# Antibody Fv variants against a tautomerase family protein

The target is a tautomerase family protein from Pseudomonadota.

Target sequence: MPLVRIDLHAATTDAFRATVGDVIYDAMRATLNVPEDDRFQVFHQHSSSELMLDPTYLGIARSEACLVIQVTLSTGRTVAMKQAFYKAVADGLHQRLDLRREDVFISLVEVAKENWSFGNGIAQYVDPA

Starting Fv, numbered sequentially along each chain: VH: QVQLVQSGGGLVKPGGSLRLSCAASGFTISKAFMSWIRQAPGKGLEWVSDISSKSGSTEYADFVKGRLTISRDNVKNSMYLHMNSLRVEDTAVYYCARDEALYYVWGQGTLVTVSA VL: EIVMTQSPGTLSLSPGETATLSCRASQMSIINFVAWYQQRRGQAPRLLIYGRGKRFTDTPDRFRGSGSGTDFILTISRLEPEDFAVYYCQYTFRLPLTFGQGTKLEIK

The predicted pose of the binder on its target:
């Protein structure tokens, strides 16, 4: 069960953000074994003073169009799966939205199953049905 | 194949009303962001209104606020522009369009003429 | 609040020549997404180019989009008779979505 946070510049349309969400979800389905109907995405739009990214860290030239994508997910995915995910997201955003691959920033946060509560104050992944 | 087929235009007197129709095929209209754009005779293109996908949130250009209403019917897979209190300056070809984030896909256009 | 200004207003050329159409945004945008449409007489606009110069499906490769910052160019090589039409650029990043006023490409 992944939770996705997407931070981007405030000047985007609803259709643009919907397409970003579709690309990320399709990539998770293809590379991270995420099932159908398991989609949780939170978008935050920022002014330039609220989204301040180093323009050249590791020699990668970023523009103000850079998307910051953070995925919180359960442990257990391999390095190869994660690498495939990064590539699928960057390629998909480039294909669908003509975004530069340099403007796709991804961070994964892996958590244990007891670190989830999906509602009702219960740890659903720890409590058997 | 994505297609948008329009109908419902015509001649109307100032202060009158019309409903424009836009029938979609090749996609589900409730999953799309849809727009109306108009073009007065001999003039350029002008955005009129949007309706968002699932939420159905609407936005309107200032020059039409309070007079035009966008809606959709998911059963008929169609979008409508309800036009009231029409003025001579509303005379234009009205296009429905699907918003693909980076561009529009256009219907064929429907002429609305407002004159005495 | 971005105004898209196209130039020239009218461009007169012969088949086989190359047309260069300009579109200028009034402000630098963070995302330089411009769509180009062709509108033949009595027809709806037809998408040719989107994003930073990608050709849409079935757009002939003689149509090329380029530019950055505030300045965008549509180049049409080896003009065919069917290419003589009005061309619009559109800023597609934020509302209100704005169109240029058009460039009429007419036969000399």
């Amino acid at each position: 069960m992944p939770l996705v946070r997407i931070d981007l510049h405030a000047a985007t349309t609803d259709a643009f953000r919907a397409t970003v969400g579709d690309v990320i979800y399709d990539a998770m389905r293809a590379t991270l074994n995420v099932p159908e109907d398991d989609r949780f995405q939170v978008f935050h739009q920022h002014s330039s003073s609220e989204l301040m990214l180093d323009p050249t860290y590791l020699g990668i030239a970023r523009s103000e169009a850079c998307l910051v994508i953070q995925v919180t997910l359960s442990t257990g995915r391999t390095v190869a799966m994660k690498q495939a995910f990064y590539k699928a997201v960057a390629d998909g955003l480039h294909q669908r939205l003509d975004l530069r691959r340099e403007d796709v920033f991804i961070s994964l946060v892996e958590v244990a199953k007891e670190n989830w509560s999906f509602g009702n104050g219960i740890a659903q992944y720890v409590d058997p049905a | 194949q994505v297609q948008l087929v329009q109908s419902g235009g015509g001649l109307v007197k100032p202060g009158g009303s019309l409903r424009l129709s836009c029938a979609a095929s090749g996609f589900t209209i409730s999953k799309a962001f849809m727009s109306w754009i108009r073009q007065a005779p001999g003039k350029g293109l002008e955005w009129v209104s949007d309706i968002s996908s699932k939420s159905g949130s609407t936005e309107y250009a200032d020059f039409v606020k309070g007079r035009l209403t966008i809606s959709r019917d998911n059963v008929k897979n169609s979008m409508y522009l309800h036009m009231n209190s029409l003025r001579v300056e509303d005379t234009a070809v009205y296009y429905c369009a699907r918003d693909e984030a980076l561009y529009y896909v256009w219907g064929q256009g429907t002429l609305v003429t407002v004159s005495a | 609040e971005i105004v898209m200004t196209q130039s020239p207003g009218t461009l007169s050329l012969s088949p086989g020549e190359t047309a260069t159409l300009s579109c200028r945004a009034s402000q630098m945008s963070i995302i330089n997404f411009v769509a180009w449409y062709q509108q033949r007489r009595g027809q709806a606009p037809r998408l040719l180019i989107y994003g930073r110069g990608k050709r849409f499906t079935d757009t002939p490769d003689r149509f090329r989009g380029s530019g950055s910052g505030t300045d965008f160019i549509l180049t049409i090589s080896r003009l065919e008779p069917e290419d003589f039409a009005v061309y619009y650029c559109q800023y597609t990043f934020r509302l209100p979505l704005t169109f240029g006023q058009g460039t009429k490409l007419e036969i000399k």

All structures and binding outcomes here are computed predictions, and none comes from an assay.

## 1. Heavy 33, light 31 and light 53

The variant is heavy p.Phe33Leu/light p.Ile31Thr/light p.Gly53Val. Heavy Phe33 rests against target Asp14, Ala15 and Ala18, light Ile31 meets target Ala65, and light Gly53 has no consistent contact.

It ranks lower than the starting design, which remains the incumbent. The model cannot place it reliably, and no single replacement can be blamed.

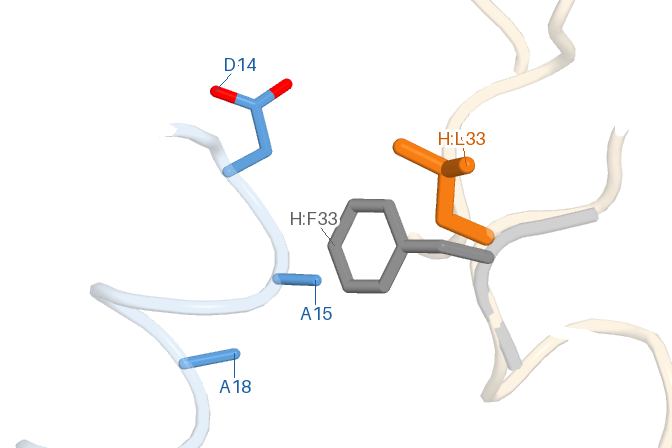
Heavy p.Phe33Leu is overlaid on the earlier pose, with the old side chain gray, the new one orange, and target Asp14, Ala15 and Ala18 blue. Each close-up shows one of several predicted models, with close polar atoms joined by dashes; the text goes by what most predictions agree on, which may be fewer bonds.

## 2. Heavy 102

Heavy p.Leu102Pro changes a CDR-H3 leucine that lies against target Leu97.

The result is a predicted loss, with no dependable binding geometry. Proline may both shorten the hydrophobic reach and distort the loop.

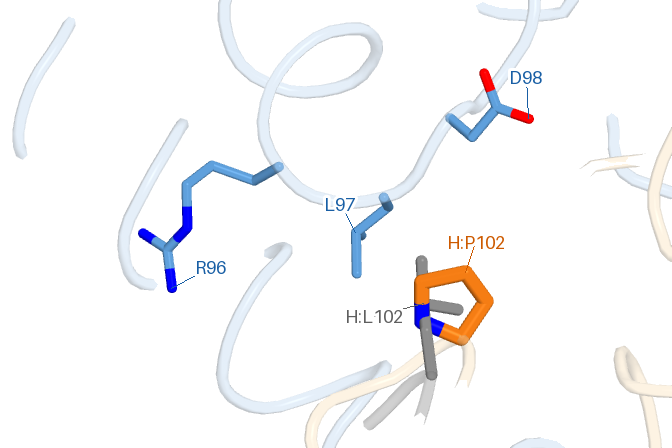
Heavy p.Leu102Pro appears with target Arg96, Leu97 and Asp98.

## 3. Heavy 33

Heavy p.Phe33Asp replaces the CDR-H1 ring covering target Asp14, Ala15 and Ala18.

This variant is expected to be a weaker binder, and its placement is uncertain. A carboxylate probably suits neither the nonpolar alanines nor the like-charged aspartate of this target helix.

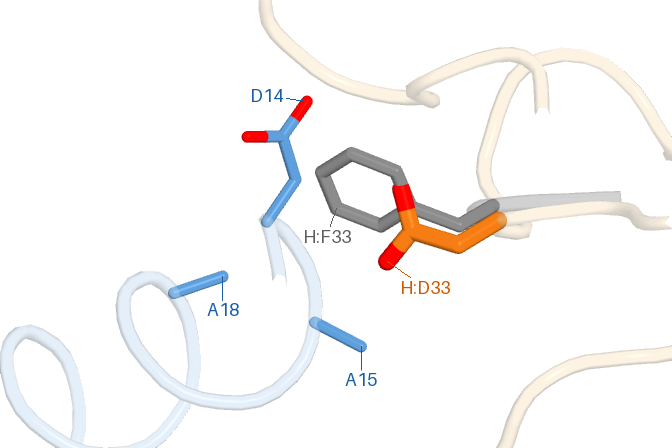
Heavy p.Phe33Asp is shown beside target Asp14, Ala15 and Ala18.

## 4. Light 52

Light p.Arg52Asp reverses the charge of a CDR-L2 residue that hydrogen-bonds with target Asp98, including its backbone.

By the model, binding is less likely, and no clear pose emerges. Repulsion from target Asp98 is a plausible cause.

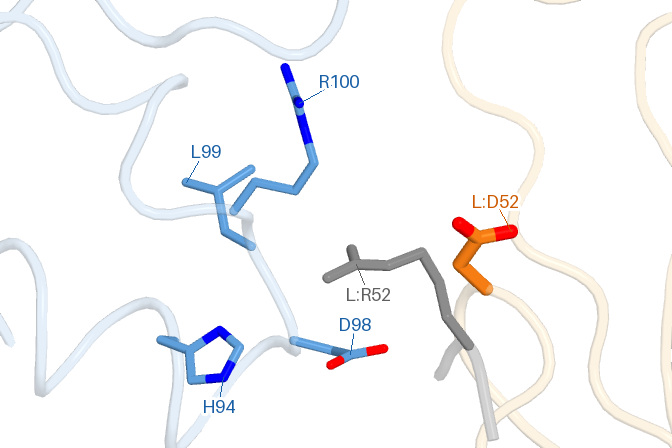
Light p.Arg52Asp is drawn with target His94, Asp98, Leu99 and Arg100.

## 5. Heavy 52, light 93 and light 95

This variant combines heavy p.Ser52Arg/light p.Phe93Ile/light p.Leu95His. Heavy Ser52, in CDR-H2, grazes target Asp14. In CDR-L3, light Phe93 contacts target Ala11 and Thr12, while light Leu95 has no steady partner.

The predicted gain is large, and the variant becomes the incumbent. Heavy Arg52 forms a salt bridge with target Asp14, light Ile93 sits against target Thr12 and Phe16, and light His95 brushes target Thr13. Charge pairing and hydrophobic fit may both contribute, but this comparison cannot separate them.

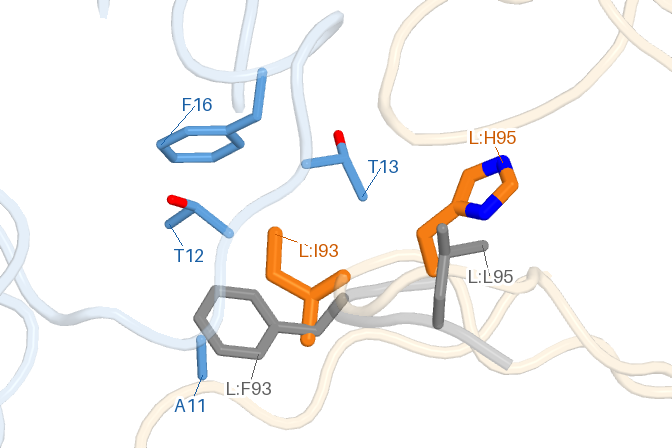
Light p.Phe93Ile/p.Leu95His appears with target Ala11, Thr12, Thr13 and Phe16.

## 6. Light 93

Light p.Ile93Arg puts a long, charged side chain where isoleucine meets target Thr12 and Phe16.

It ranks lower. The arginine instead contacts target Ala11 and hydrogen-bonds to its backbone, while heavy Ala101 picks up target Phe16. These additions apparently fail to repay the lost isoleucine packing.

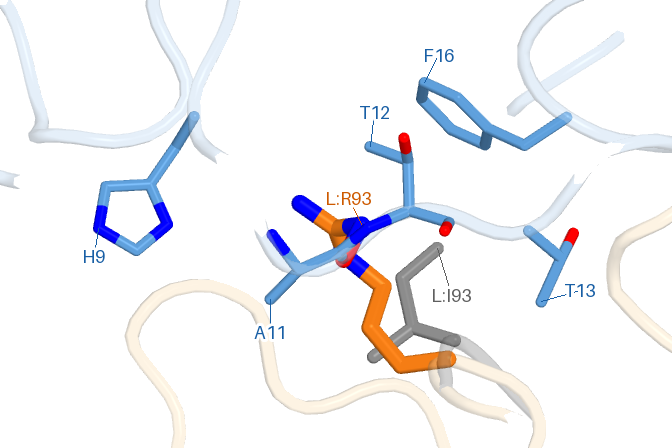
Light p.Ile93Arg is shown near target Ala11, Thr12 and Phe16.

## 7. Heavy 33

Heavy p.Phe33Ile exchanges the ring over target Asp14, Ala15 and Ala18 for a branched aliphatic group.

Weaker binding is predicted. Isoleucine keeps target Asp14 and Ala15 but misses Ala18, and a salt bridge appears between heavy Glu100 and target Arg96. Hydrophobicity alone seems insufficient without the ring's reach along the helix.

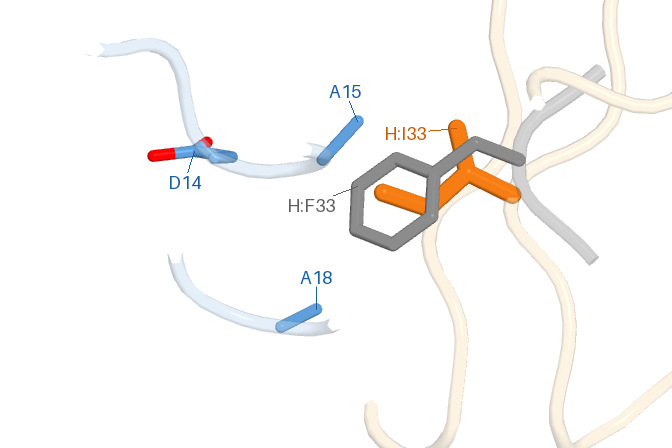
Heavy p.Phe33Ile is drawn with target Asp14, Ala15 and Ala18.

## 8. Heavy 101

Heavy p.Ala101His enlarges a CDR-H3 residue that touches target Ala15.

The variant ranks far lower and cannot be positioned with confidence. The imidazole probably needs more room than the target helix leaves.

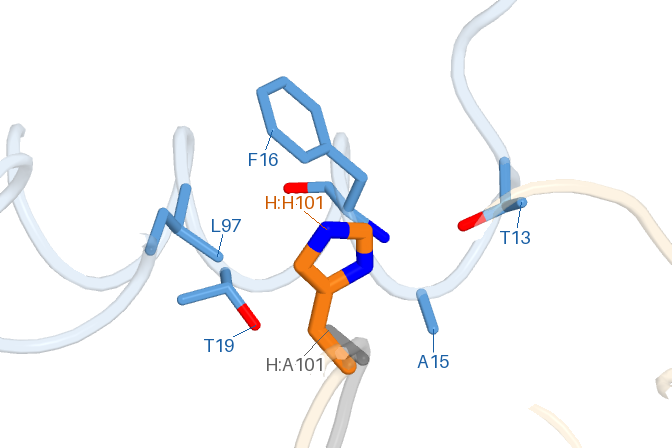
Heavy p.Ala101His appears among target Ala15, Phe16, Thr19 and Leu97.

## 9. Heavy 101

Heavy p.Ala101Phe brings a nonpolar ring to the same contact with target Ala15.

Again the predicted loss is large and the pose unresolved. Since polar and nonpolar rings fare alike, size is the likelier problem.

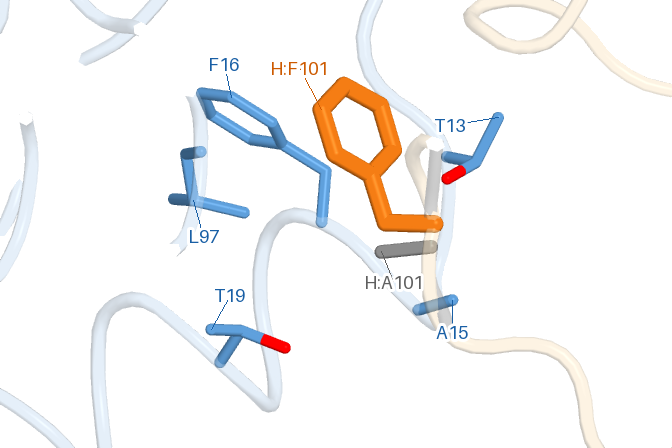
Heavy p.Ala101Phe is shown among target Ala15, Phe16, Thr19 and Leu97.

## 10. Light 31

Light p.Ile31Tyr alters the CDR-L1 residue next to target Ala65.

This variant ranks higher and takes over as incumbent. Tyrosine retains target Ala65, adds target Thr12 and hydrogen-bonds to the backbone of target His9. Heavy Ala101 and light Phe33 also gain contact with target Phe16. A broader side chain with a polar anchor plausibly seats the neighboring loops better.

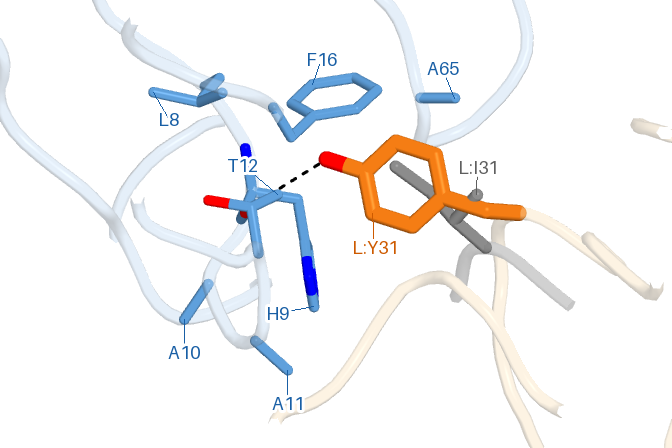
Light p.Ile31Tyr is drawn with target His9, Thr12, Phe16 and Ala65.

## 11. Light 30

Light p.Ile30Leu moves the branch point of a CDR-L1 side chain touching target His9, Glu64 and Ala65.

The model expects a weaker binder. Leucine keeps target His9 and Glu64 but loses Ala65. Light Phe33 leaves target Phe16, and light Arg52 loses its contact with target Arg100 and a hydrogen bond to the target Asp98 backbone. The altered shape may shift how the light chain sits.

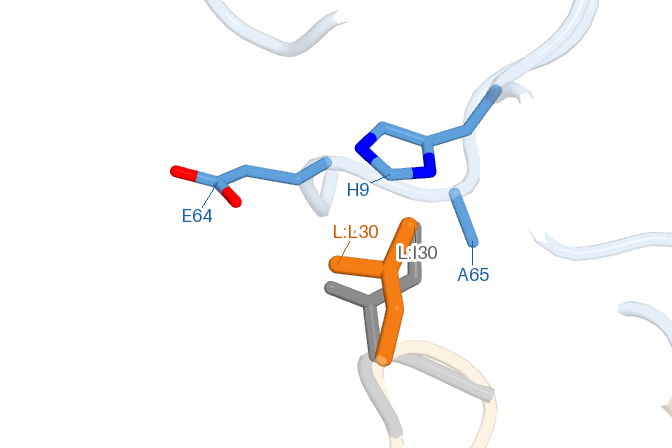
Light p.Ile30Leu appears beside target His9, Glu64 and Ala65.

## 12. Heavy 33, light 30 and light 94

The replacements are heavy p.Phe33Tyr/light p.Ile30Tyr/light p.Arg94Tyr. Heavy Phe33 covers target Asp14, Ala15 and Ala18; light Ile30 meets target His9, Glu64 and Ala65; light Arg94 skims target Thr13.

Together they give a predicted loss. Heavy Tyr33 preserves the helix contacts, light Tyr30 trades target Ala65 for a hydrogen bond to target Ser48, and light Tyr94 reaches target Ala11. Light Lys54 parts from target Asp98. The lost packing may matter, but the contacts single out no cause.

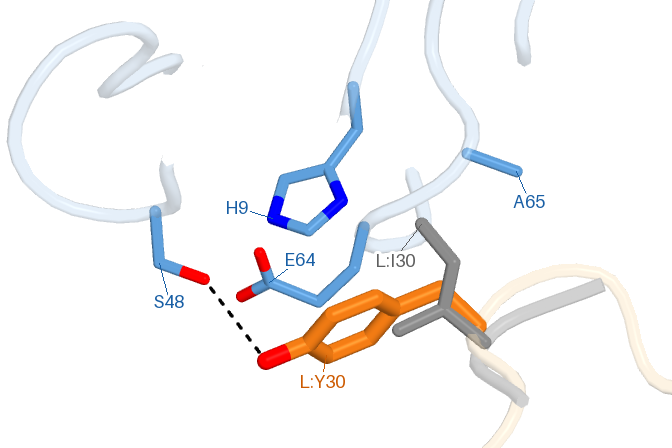
Light p.Ile30Tyr is shown with target His9, Ser48, Glu64 and Ala65.

## 13. Heavy 102, light 50 and light 93

This variant carries heavy p.Leu102Lys/light p.Tyr50Ser/light p.Ile93Pro. Heavy Leu102 contacts target Phe16 and Leu97, and light framework Tyr50 just reaches target Gln95 and Asp98. Light Ile93 lies against target Thr12 and Phe16 and shares a main-chain hydrogen bond with target Thr13.

By the model it is far less likely to bind, and no trustworthy complex results. Lysine brings charge to a nonpolar patch, serine removes a ring, and proline lacks a backbone amide hydrogen. Any of these could contribute.

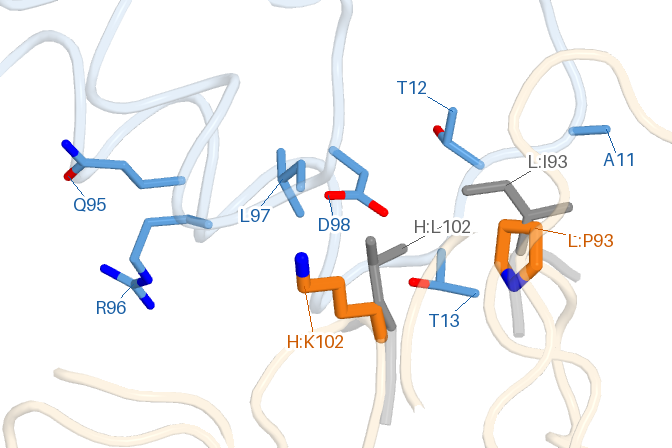
Heavy p.Leu102Lys/light p.Ile93Pro appears with target Ala11 to Thr13 and Gln95 to Asp98.

## 14. Light 93

Light p.Ile93Phe restores the starting residue where isoleucine engages target Thr12, Phe16 and the Thr13 backbone.

The reversion ranks lower. Phenylalanine keeps the packing but not the main-chain hydrogen bond. Light Phe33 also loses target Phe16, and light Arg52 loses a hydrogen bond to the target Asp98 backbone. Isoleucine itself is therefore favored in this background, perhaps because its compactness lets the backbones approach.

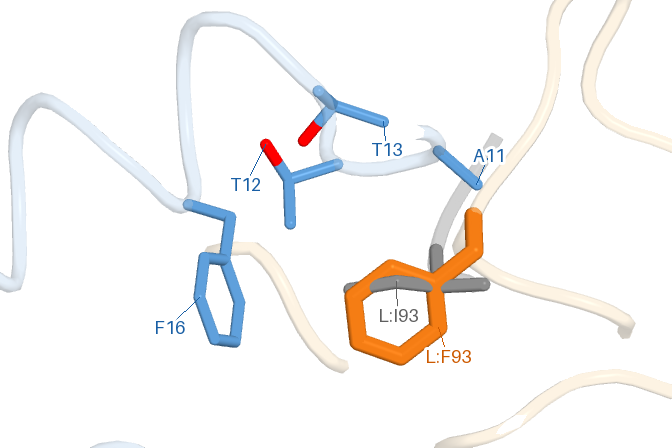
Light p.Ile93Phe is drawn with target Ala11, Thr12, Thr13 and Phe16.

## 15. Light 97

Light p.Leu97Gln places an amide at a CDR-L3 position in marginal contact with target Thr13.

A predicted gain makes this variant the incumbent. Glutamine settles against target Thr13. A flexible polar side chain may suit threonine better, although no hydrogen bond between them is evident.

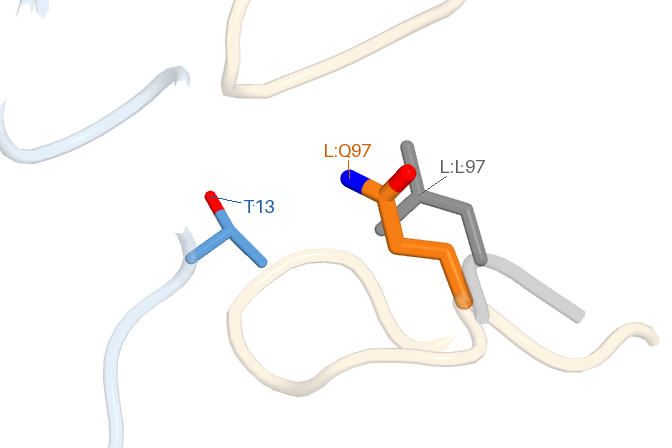
Light p.Leu97Gln is shown beside target Thr13.

## The final design and what the predictions favor

Variant 15 is the best overall and ranks far higher than the start, with a confidently modelled interface. It carries heavy p.Ser52Arg and light p.Ile31Tyr/p.Phe93Ile/p.Leu95His/p.Leu97Gln.

Final Fv: VH: QVQLVQSGGGLVKPGGSLRLSCAASGFTISKAFMSWIRQAPGKGLEWVSDIRSKSGSTEYADFVKGRLTISRDNVKNSMYLHMNSLRVEDTAVYYCARDEALYYVWGQGTLVTVSA VL: EIVMTQSPGTLSLSPGETATLSCRASQMSIYNFVAWYQQRRGQAPRLLIYGRGKRFTDTPDRFRGSGSGTDFILTISRLEPEDFAVYYCQYTIRHPQTFGQGTKLEIK

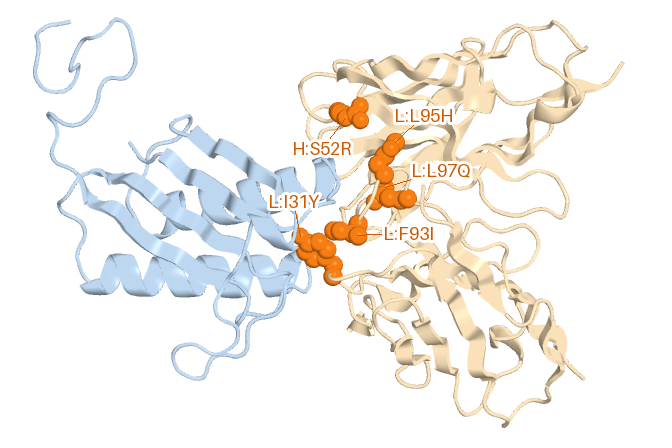
The final complex shows the target in pale blue and the binder in pale orange, with side chains that differ from the start as orange spheres.

On the heavy chain, the predictions favor a close nonpolar fit against the target's helices: a ring at 33 spanning target Asp14, Ala15 and Ala18, a small alanine at 101 against target Ala15 and Phe16, and leucine at 102 on target Leu97. Heavy Arg52 pairs with target Asp14, though its benefit is never isolated.

On the light chain, they favor isoleucine at 30 beside target His9 and Glu64, and glutamine at 97 against target Thr13. Light Tyr31 and Ile93 combine packing with hydrogen bonds to the target backbone at His9 and Thr13, respectively. Light Phe33 covers target Phe16, Asp98 and Leu99, while light Arg52 holds target Asp98 through hydrogen bonds and a salt bridge.

The predictions disfavor rings at heavy 101 especially. They also argue against aspartate facing target Asp14 or Asp98, a shorter side chain at heavy 33, proline at heavy 102, arginine or phenylalanine at light 93, and even the conservative change to leucine at light 30.